Designing a minibinder against an SB domain-containing protein

The binder covers a helical surface on an SB domain-containing protein from Pterygota, where hydrophobic side chains lie among charged ones, most of them positive.

Target sequence: MAESETLRRTGAELAQGKQRLDIILSRLEKEQLELEKSTVILREKEQELSKAIARLEEQKTIDVDDAVTTTAPLYKQLLNAFAEEAATEDAIYYLGEALRREVIDLETFLKHVRTLSRKQFTLRALMHKCRQKAGLVG

Starting binder sequence: ENFDEDDTVTFTDKNGNEVEMPVWAFYVLMRAASLLKDLGESKETIGKQVAAYLDEEAEDLSEEEKEEVKDFFIDFFFN

Predicted complex (target, then binder):
């Protein structure tokens, strides 16, 4: 009787924990899909810019290699920031799981979350600036 | 909109004075408080974490100003 009720109560607690994890996972998947969409858009814009630069070079005798080289570093920087931002978000998610499972204490969790959150802010600011310079904001 | 690291966010205290802090610090506080809320941590624990962070990172703020920032976060997440 007491063991059966304890198991039932423990089962309910596990189900609540699973539900919270499913919510967090769903949010992470949505964020990852949004980042993947941004990557596709950036690649399409890079192609459009290269094409537009080629047209201008026919009109003004602009050096094609210089124009592509100038644009390519922005896209590379954006892709690197995107990947690192995604990795940072994953790390924050796993810190939450580690705290929930009592693998780390609250002090350790907050120390790392604060460091990663500042890093994530910087990466998102960098991505925003790269999009502006590449003409992708809008 | 603008994600410059030098940008600031401004709070108005009860006396109409402006309290200013870096956007990155506000983001860090918001992110940590949100995570603690989602993990089921208490209102008291979240308030303590905000206060501790302000004591470390916003020493130039008065105790009244720190309390206003803490009240903002508690109100945002619990009201």
């Amino acid at each position: 009787m007491a063991e059966s009720e304890t198991l039932r109560r423990t089962g309910a607690e596990l189900a609540q924990g699973k539900q919270r994890l499913d919510i967090i996972l769903s949010r992470l998947e949505k964020e990852q899909l949004e980042l993947e969409k941004s990557t596709v858009i950036l690649r399409e814009k890079e192609q459009e810019l290269s094409k537009a630069i080629a047209r201008l070079e026919e009109q003004k005798t602009i050096d094609v290699d210089d124009a592509v080289t100038t644009t390519a570093p922005l896209y590379k920087q954006l892709l690197n920031a995107f990947a690192e931002e995604a990795a940072t978000e994953d790390a924050i998610y796993y810190l939450g799981e580690a705290l929930r499972r009592e693998v780390i204490d609250l002090e350790t969790f907050l120390k790392h979350v604060r460091t990663l959150s500042r890093k994530q802010f910087t990466l998102r600011a960098l991505m925003h600036k790269c999009r502006q310079k590449a003409g992708l904001v809008g | 909109e603008n994600f410059d690291e030098d940008d600031t966010v401004t709070f108005t205290d009860k006396n109409g004075n402006e309290v200013e802090m870096p956007v990155w610090a506000f983001y860090v506080l918001m992110r940590a408080a949100s995570l603690l809320k989602d993990l089921g941590e208490s209102k008291e624990t979240i308030g303590k974490q905000v206060a501790a962070y302000l004591d470390e990172e916003a020493e130039d703020l008065s105790e009244e100003e720190k309390e206003e920032v803490k009240d903002f976060f508690i109100d945002f997440f619990f009201n």

The 79-residue binder meets this surface mainly through its first helix, with further contacts from its N-terminal loop and second helix. All structures and effects on binding described here come from computation, so they are plausible estimates and not measurements. Each mutant is made from the best design so far and compared with it.

1. What does Y27F do in the binder's first helix? Predicted binding is essentially unchanged, and the edit is not kept. Y27 rests against target S117 and F121 and hydrogen bonds to target Q120 and R124. Phenylalanine keeps the ring contacts but lacks the hydroxyl for those bonds, which suggests that they add little.

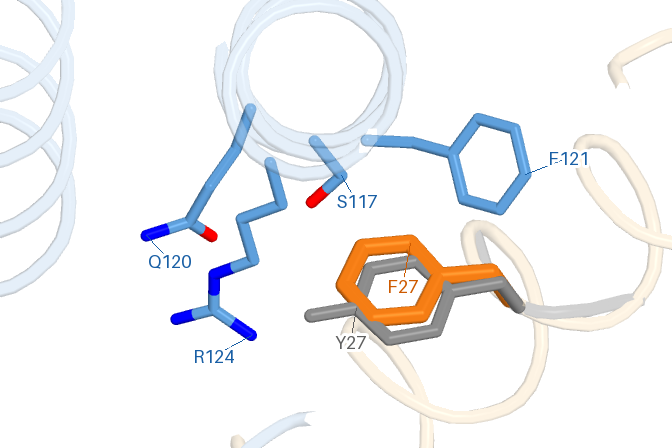
Y27F, with the old side chain in gray, the new one in orange, and target S117, Q120, F121 and R124 in blue. Here and below, any dashes link polar atoms that lie close in one sampled model; the text counts only contacts that most of the models share.

2. How does R31D, a charge reversal in the same helix, fare? It is predicted to be very harmful. R31 forms a salt bridge with target E89, touches I92 and S117, and hydrogen bonds to Q120. The mutant cannot be placed reliably on the target, plausibly because the short, negative aspartate replaces attraction to E89 with repulsion.

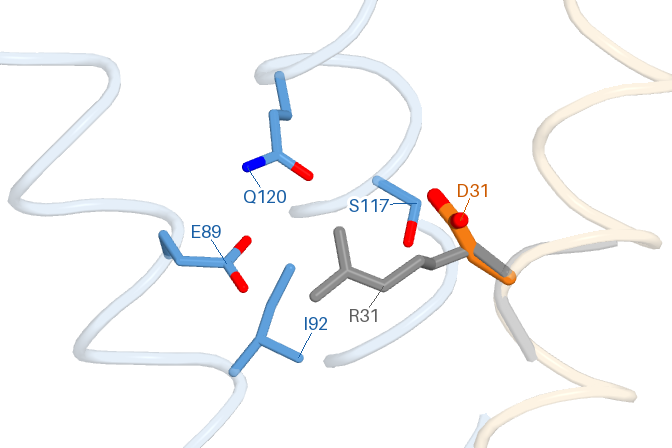
R31D laid onto the earlier design's pose, with target E89, I92, S117 and Q120.

3. What happens when Y27H puts a different ring at binder position 27? Predicted binding is greatly reduced, and no convincing complex emerges. Since phenylalanine is tolerated, the missing hydroxyl is an unlikely cause. Histidine is smaller and more polar, and probably makes a poorer neighbor for target F121.

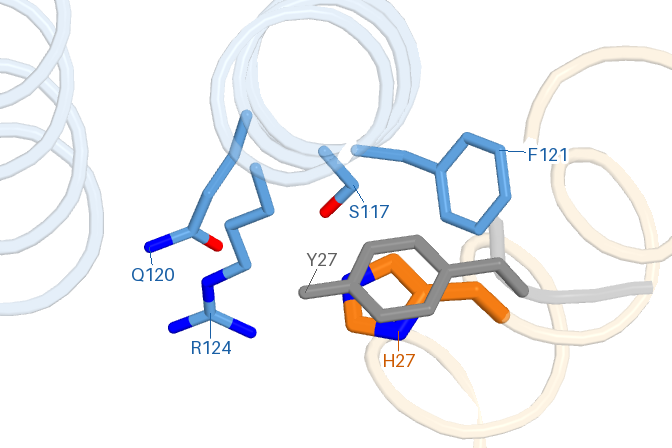
Y27H beside target S117, Q120, F121 and R124.

4. What comes of L36F, further along the first helix? Predicted binding drops sharply. L36 nestles against target F109 and L110, whereas the mutant has no dependable placement. Both side chains are hydrophobic, so the likely trouble is shape, with a rigid ring failing to fit where leucine does.

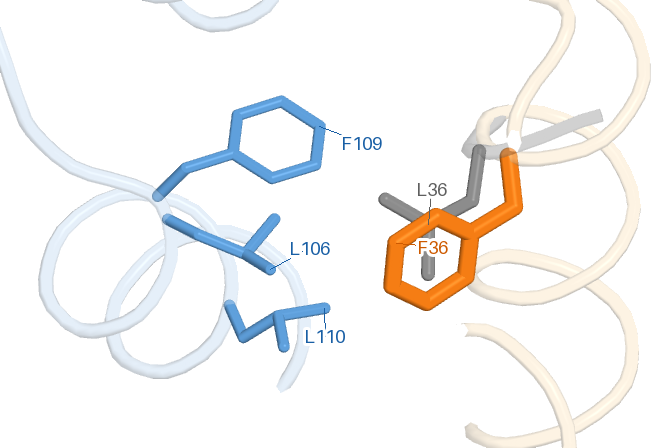
L36F laid onto the earlier design's pose, with target L106, F109 and L110.

5. Does E56Q in the second helix make a difference? It is predicted to be harmless, but brings no gain and is left behind. E56 only grazes target R114, and glutamine makes no lasting contact. The negative charge at this peripheral position seems to matter little.

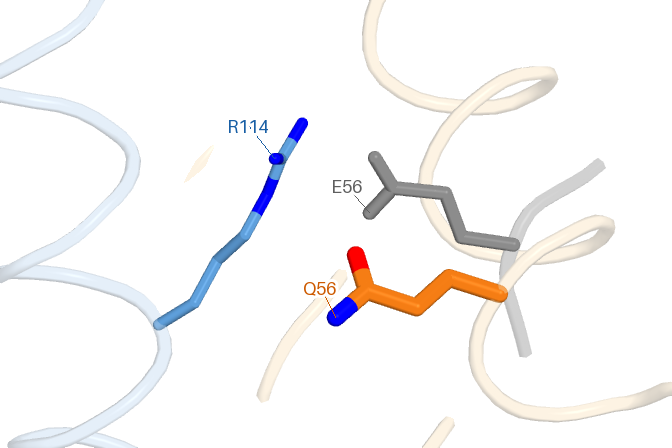
E56Q shown with target R114.

6. What is the effect of L39D in the first helix? The predicted harm is large. L39 lies against target G96, R100 and F109, and with aspartate the binder's position becomes uncertain. Although R100 could in principle pair with an acid, this patch appears to need nonpolar cover.

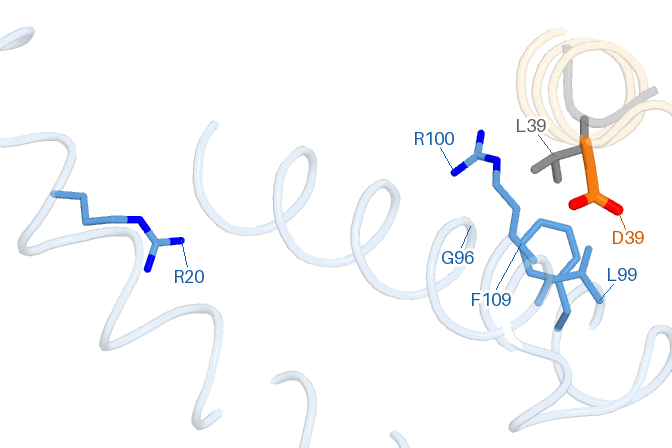
L39D with target R20, G96, L99, R100 and F109.

7. How does the first helix take V28D/R31N? Predicted binding is much reduced, with no trustworthy arrangement of the two proteins. V28 sits among target R114, S117 and R118, while R31 reaches target E89. Aspartate may be costly to bury, and asparagine cannot form a salt bridge, but their separate effects are unknown.

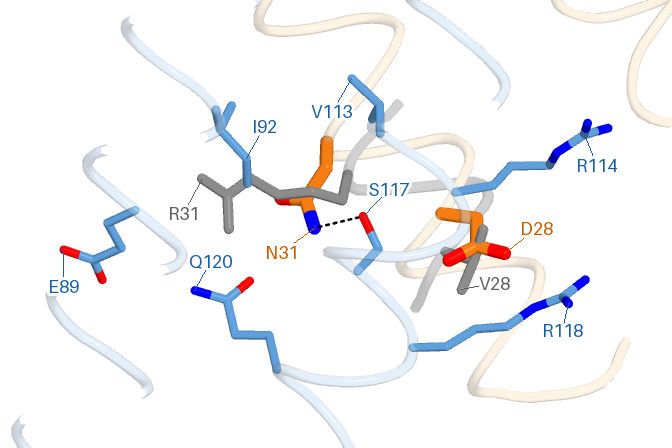
V28D/R31N among target E89, I92, R114, S117, R118 and Q120.

8. What does F3L do in the N-terminal loop? Predicted binding stays about level, so the starting design remains the best design so far. Leucine touches target A125 just as phenylalanine does, suggesting that this contact has no special need for an aromatic ring.

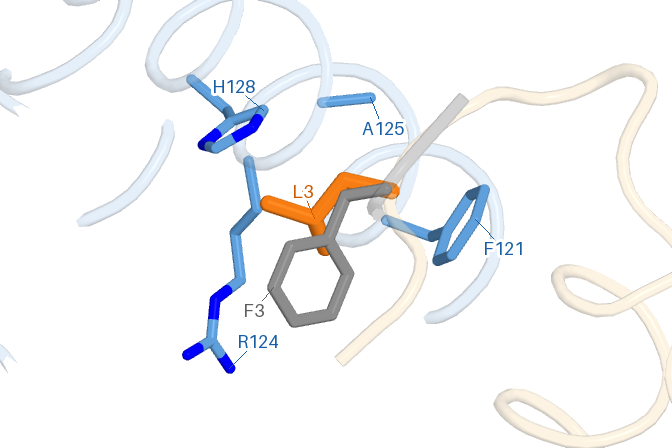
F3L, with the old binder laid onto the new pose, near target F121, R124, A125 and H128.

9. How does Y27V compare with the original tyrosine? It is predicted to be very harmful, and the complex can no longer be modelled with confidence. Valine is hydrophobic but short and branched, and probably cannot span target S117 and F121. Taken together, the edits at this binder position point to a need for a six-membered aromatic ring.

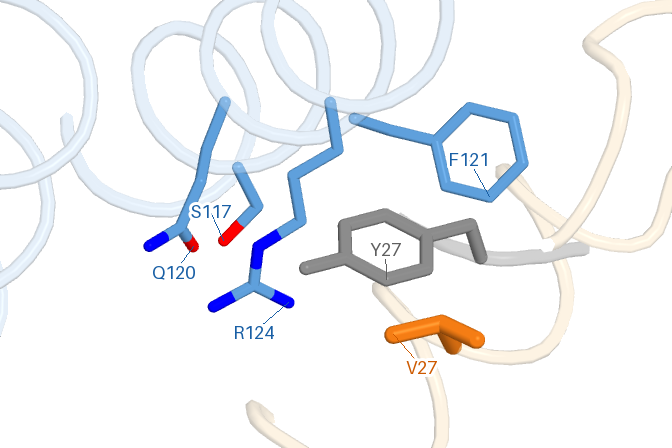
Y27V next to target S117, Q120, F121 and R124.

10. What follows from E1K/E56V, at the N-terminus and in the second helix? Predicted binding is reduced. Binder position 1 has no stable contact before or after, and V56 loses only a faint brush with target R114, so the contacts do not explain the result. Both edits make the binder less negative, which might suit this positive surface less well.

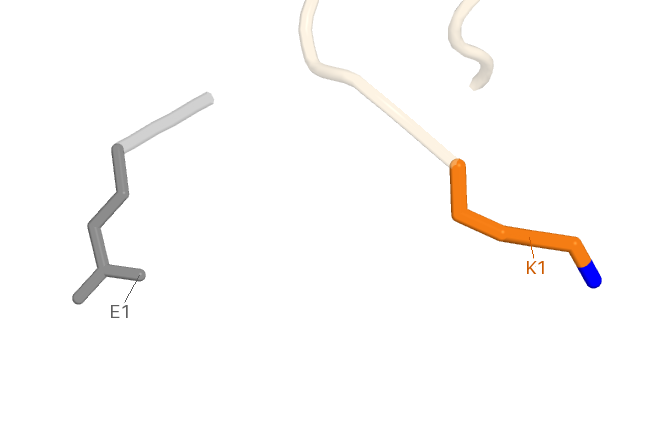
E1K, with the old binder laid onto the new pose and no target residue close enough to draw.

11. What does R31K/L39F do to the first helix's fit? Predicted binding is about the same, and the pair is not adopted. K31 retains the salt bridge to target E89 and the contacts with I92 and S117, but loses the hydrogen bond to Q120 and the closeness to R124. F39 meets target L99 and R100, leaving G96 and F109, and the binder shifts. The edits could each be neutral or could offset one another.

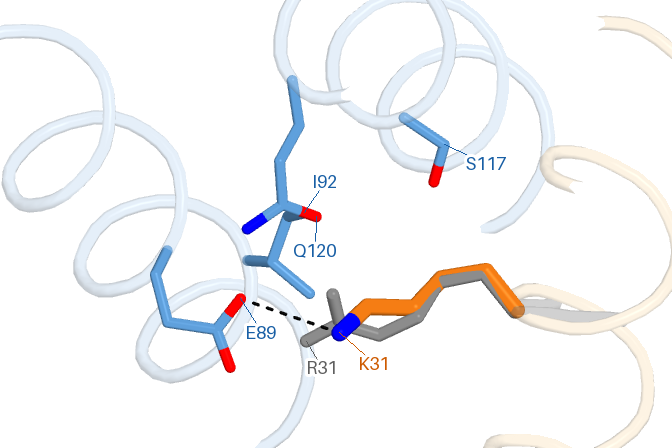
R31K, from the R31K/L39F mutant, with target E89, I92, S117 and Q120.

12. How does V28Y in the first helix turn out? It reduces predicted binding. Tyrosine touches target V113 and R114, giving up valine's contacts with S117 and R118, and the binder moves. Binder E56 and E57 gain salt bridges to target R114, but binder R31 leaves target S117 and binder Q49 loses its backbone hydrogen bond with R114. The bulky ring seems to push the helix out of its seat.

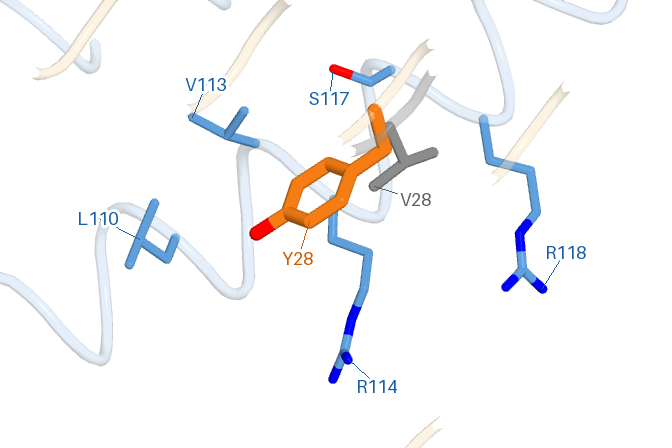
V28Y with target L110, V113, R114, S117 and R118.

13. What about G40W, in the loop after the first helix? Predicted binding falls steeply, and the mutant finds no reliable position. G40 has no persistent contact with the target, so lost contacts offer no explanation. Glycine may allow a backbone turn that tryptophan cannot, or the large ring may simply lack room.

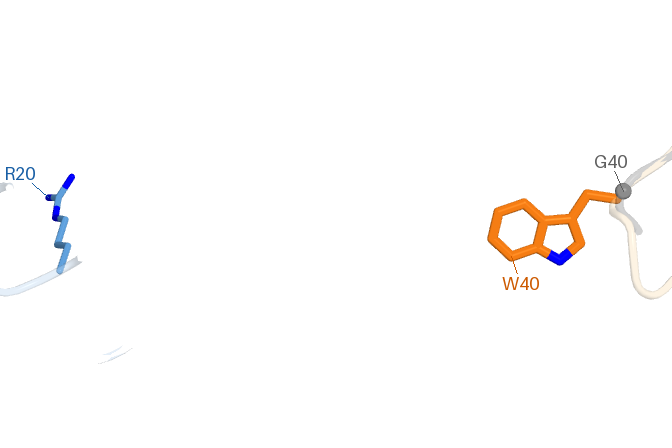
G40W shown with target R20.

14. What results from F3Q/W24E, in the N-terminal loop and first helix? The pair is predicted to be very harmful. F3 touches target A125 and W24 leans on target R118 and F121, while the mutant yields no credible complex. Losing tryptophan's broad surface is a plausible cause, although neither edit is tested alone.

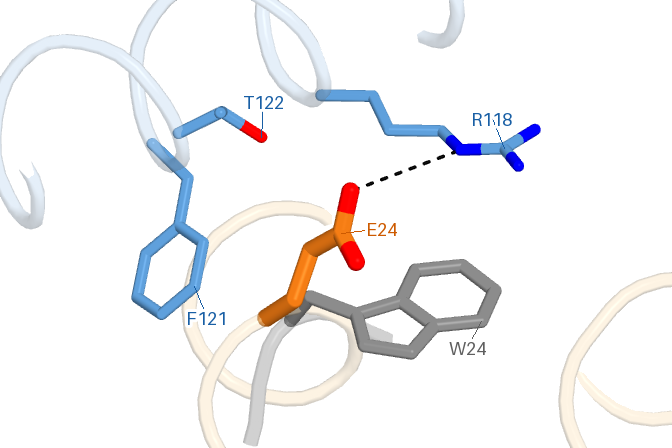
W24E beside target R118, F121 and T122.

15. What does R31K do by itself? Predicted binding is improved, and this mutant becomes the best design so far. Lysine keeps the salt bridge with target E89 and still lies against I92 and S117. It gives up the hydrogen bond to target Q120 but no longer sits close to the positive R124, so it may ease repulsion. This result also suggests that L39F cancels the benefit in the earlier pair.

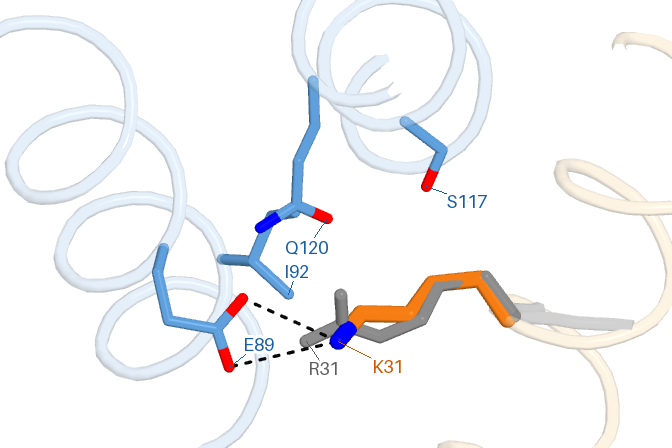
R31K with target E89, I92, S117 and Q120.

16. With K31 in place, how does V28R/L36V fare? Predicted binding is severely reduced, and the binder's placement is unresolved. Arginine would bring bulk and positive charge to where V28 meets target R114 and R118. Valine may fall short of target F109 and L110, which L36 reaches. Either edit, or both, could be responsible.

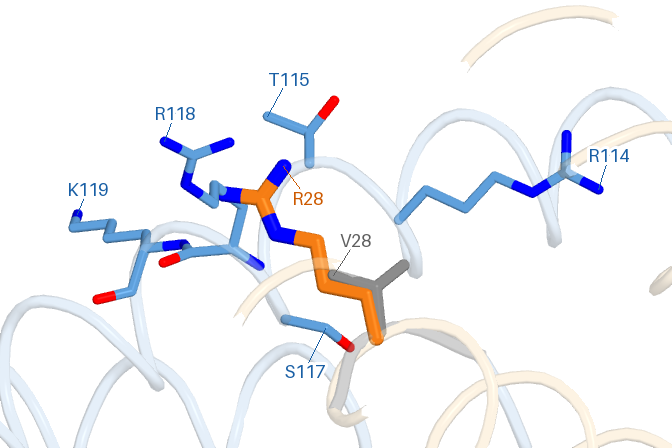
V28R laid onto the earlier design's pose, with target R114, T115, S117, R118 and K119.

17. What is the effect of N2Y in the N-terminal loop? It is predicted to be helpful and is carried forward with R31K. N2 has no lasting contact, whereas tyrosine lies against target R124 and H128 and hydrogen bonds to R131. Nearby, binder E5 gains contact with target F121 and binder F3 leaves target A125. The ring probably helps by extending the interface along the target helix.

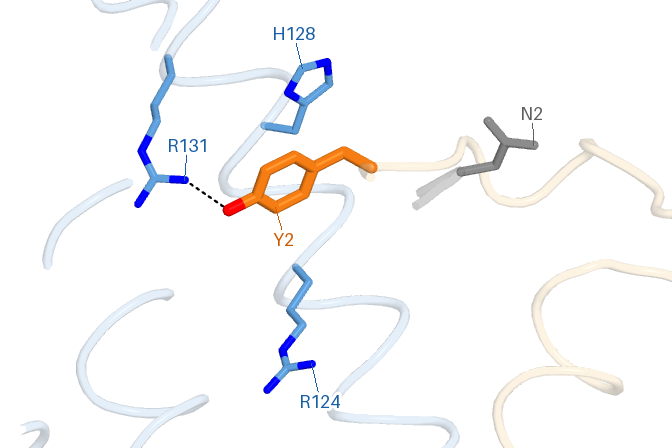
N2Y near target R124, H128 and R131.

18. What happens with Y27F/A52E, in the first and second helices? Predicted binding improves, and both edits are kept. F27 loses the hydrogen bonds to target Q120 and R124 but fits against S117, Q120 and F121. A52 only skims target R114, and E52 holds no stable contact. Binder K31 now comes near the like charge of R124, so the contacts do not readily explain the gain. Longer-range attraction between E52 and the positive surface is possible, but Y27F is tested alone only in the starting design, and neither edit can take the credit.

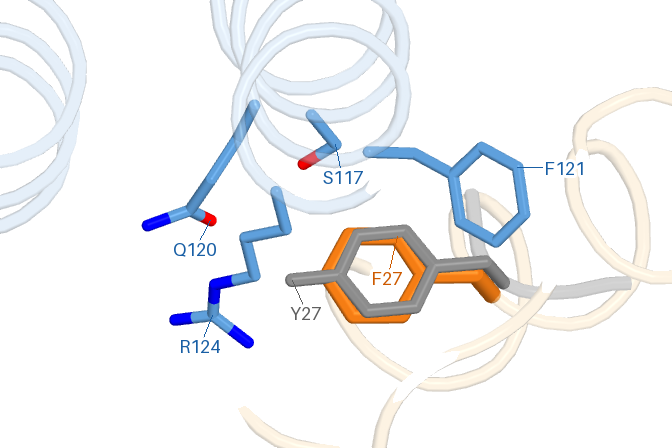
Y27F, from the Y27F/A52E mutant, with target S117, Q120, F121 and R124.

The best design overall has this sequence: EYFDEDDTVTFTDKNGNEVEMPVWAFFVLMKAASLLKDLGESKETIGKQVAEYLDEEAEDLSEEEKEEVKDFFIDFFFN

It carries N2Y/Y27F/R31K/A52E. Its predicted binding is greatly improved over the start, and its interface is modelled with confidence.

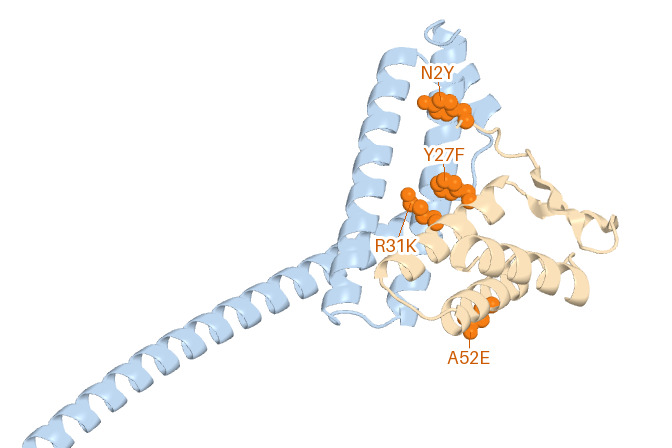
The whole final complex, with the target in pale blue, the binder in pale orange and the side chains that differ from the start as orange spheres.

The predictions favor a binder whose first helix carries the interface with closely fitting side chains. That means phenylalanine or tyrosine at position 27 against target F121, a compact valine at 28, and leucines at 36 and 39 around target F109. Position 31 favors a positive partner for target E89, with lysine ahead of arginine. Binder V23, W24 and L35 add hydrophobic contacts, and binder Q49 and Y53 meet target R114, though none of these is tested alone.

At the edge, the predictions favor tyrosine at binder position 2, which rests on target H128 in the final complex, where binder D4 and E5 pair with target K129 and R118, respectively. They argue against smaller side chains at binder position 27, an acid at 31 or 39, and bulky rings at 28, 36 or 40. Paired edits also caution, less directly, against a charge at 28, an acid at 24 and a more positive binder overall.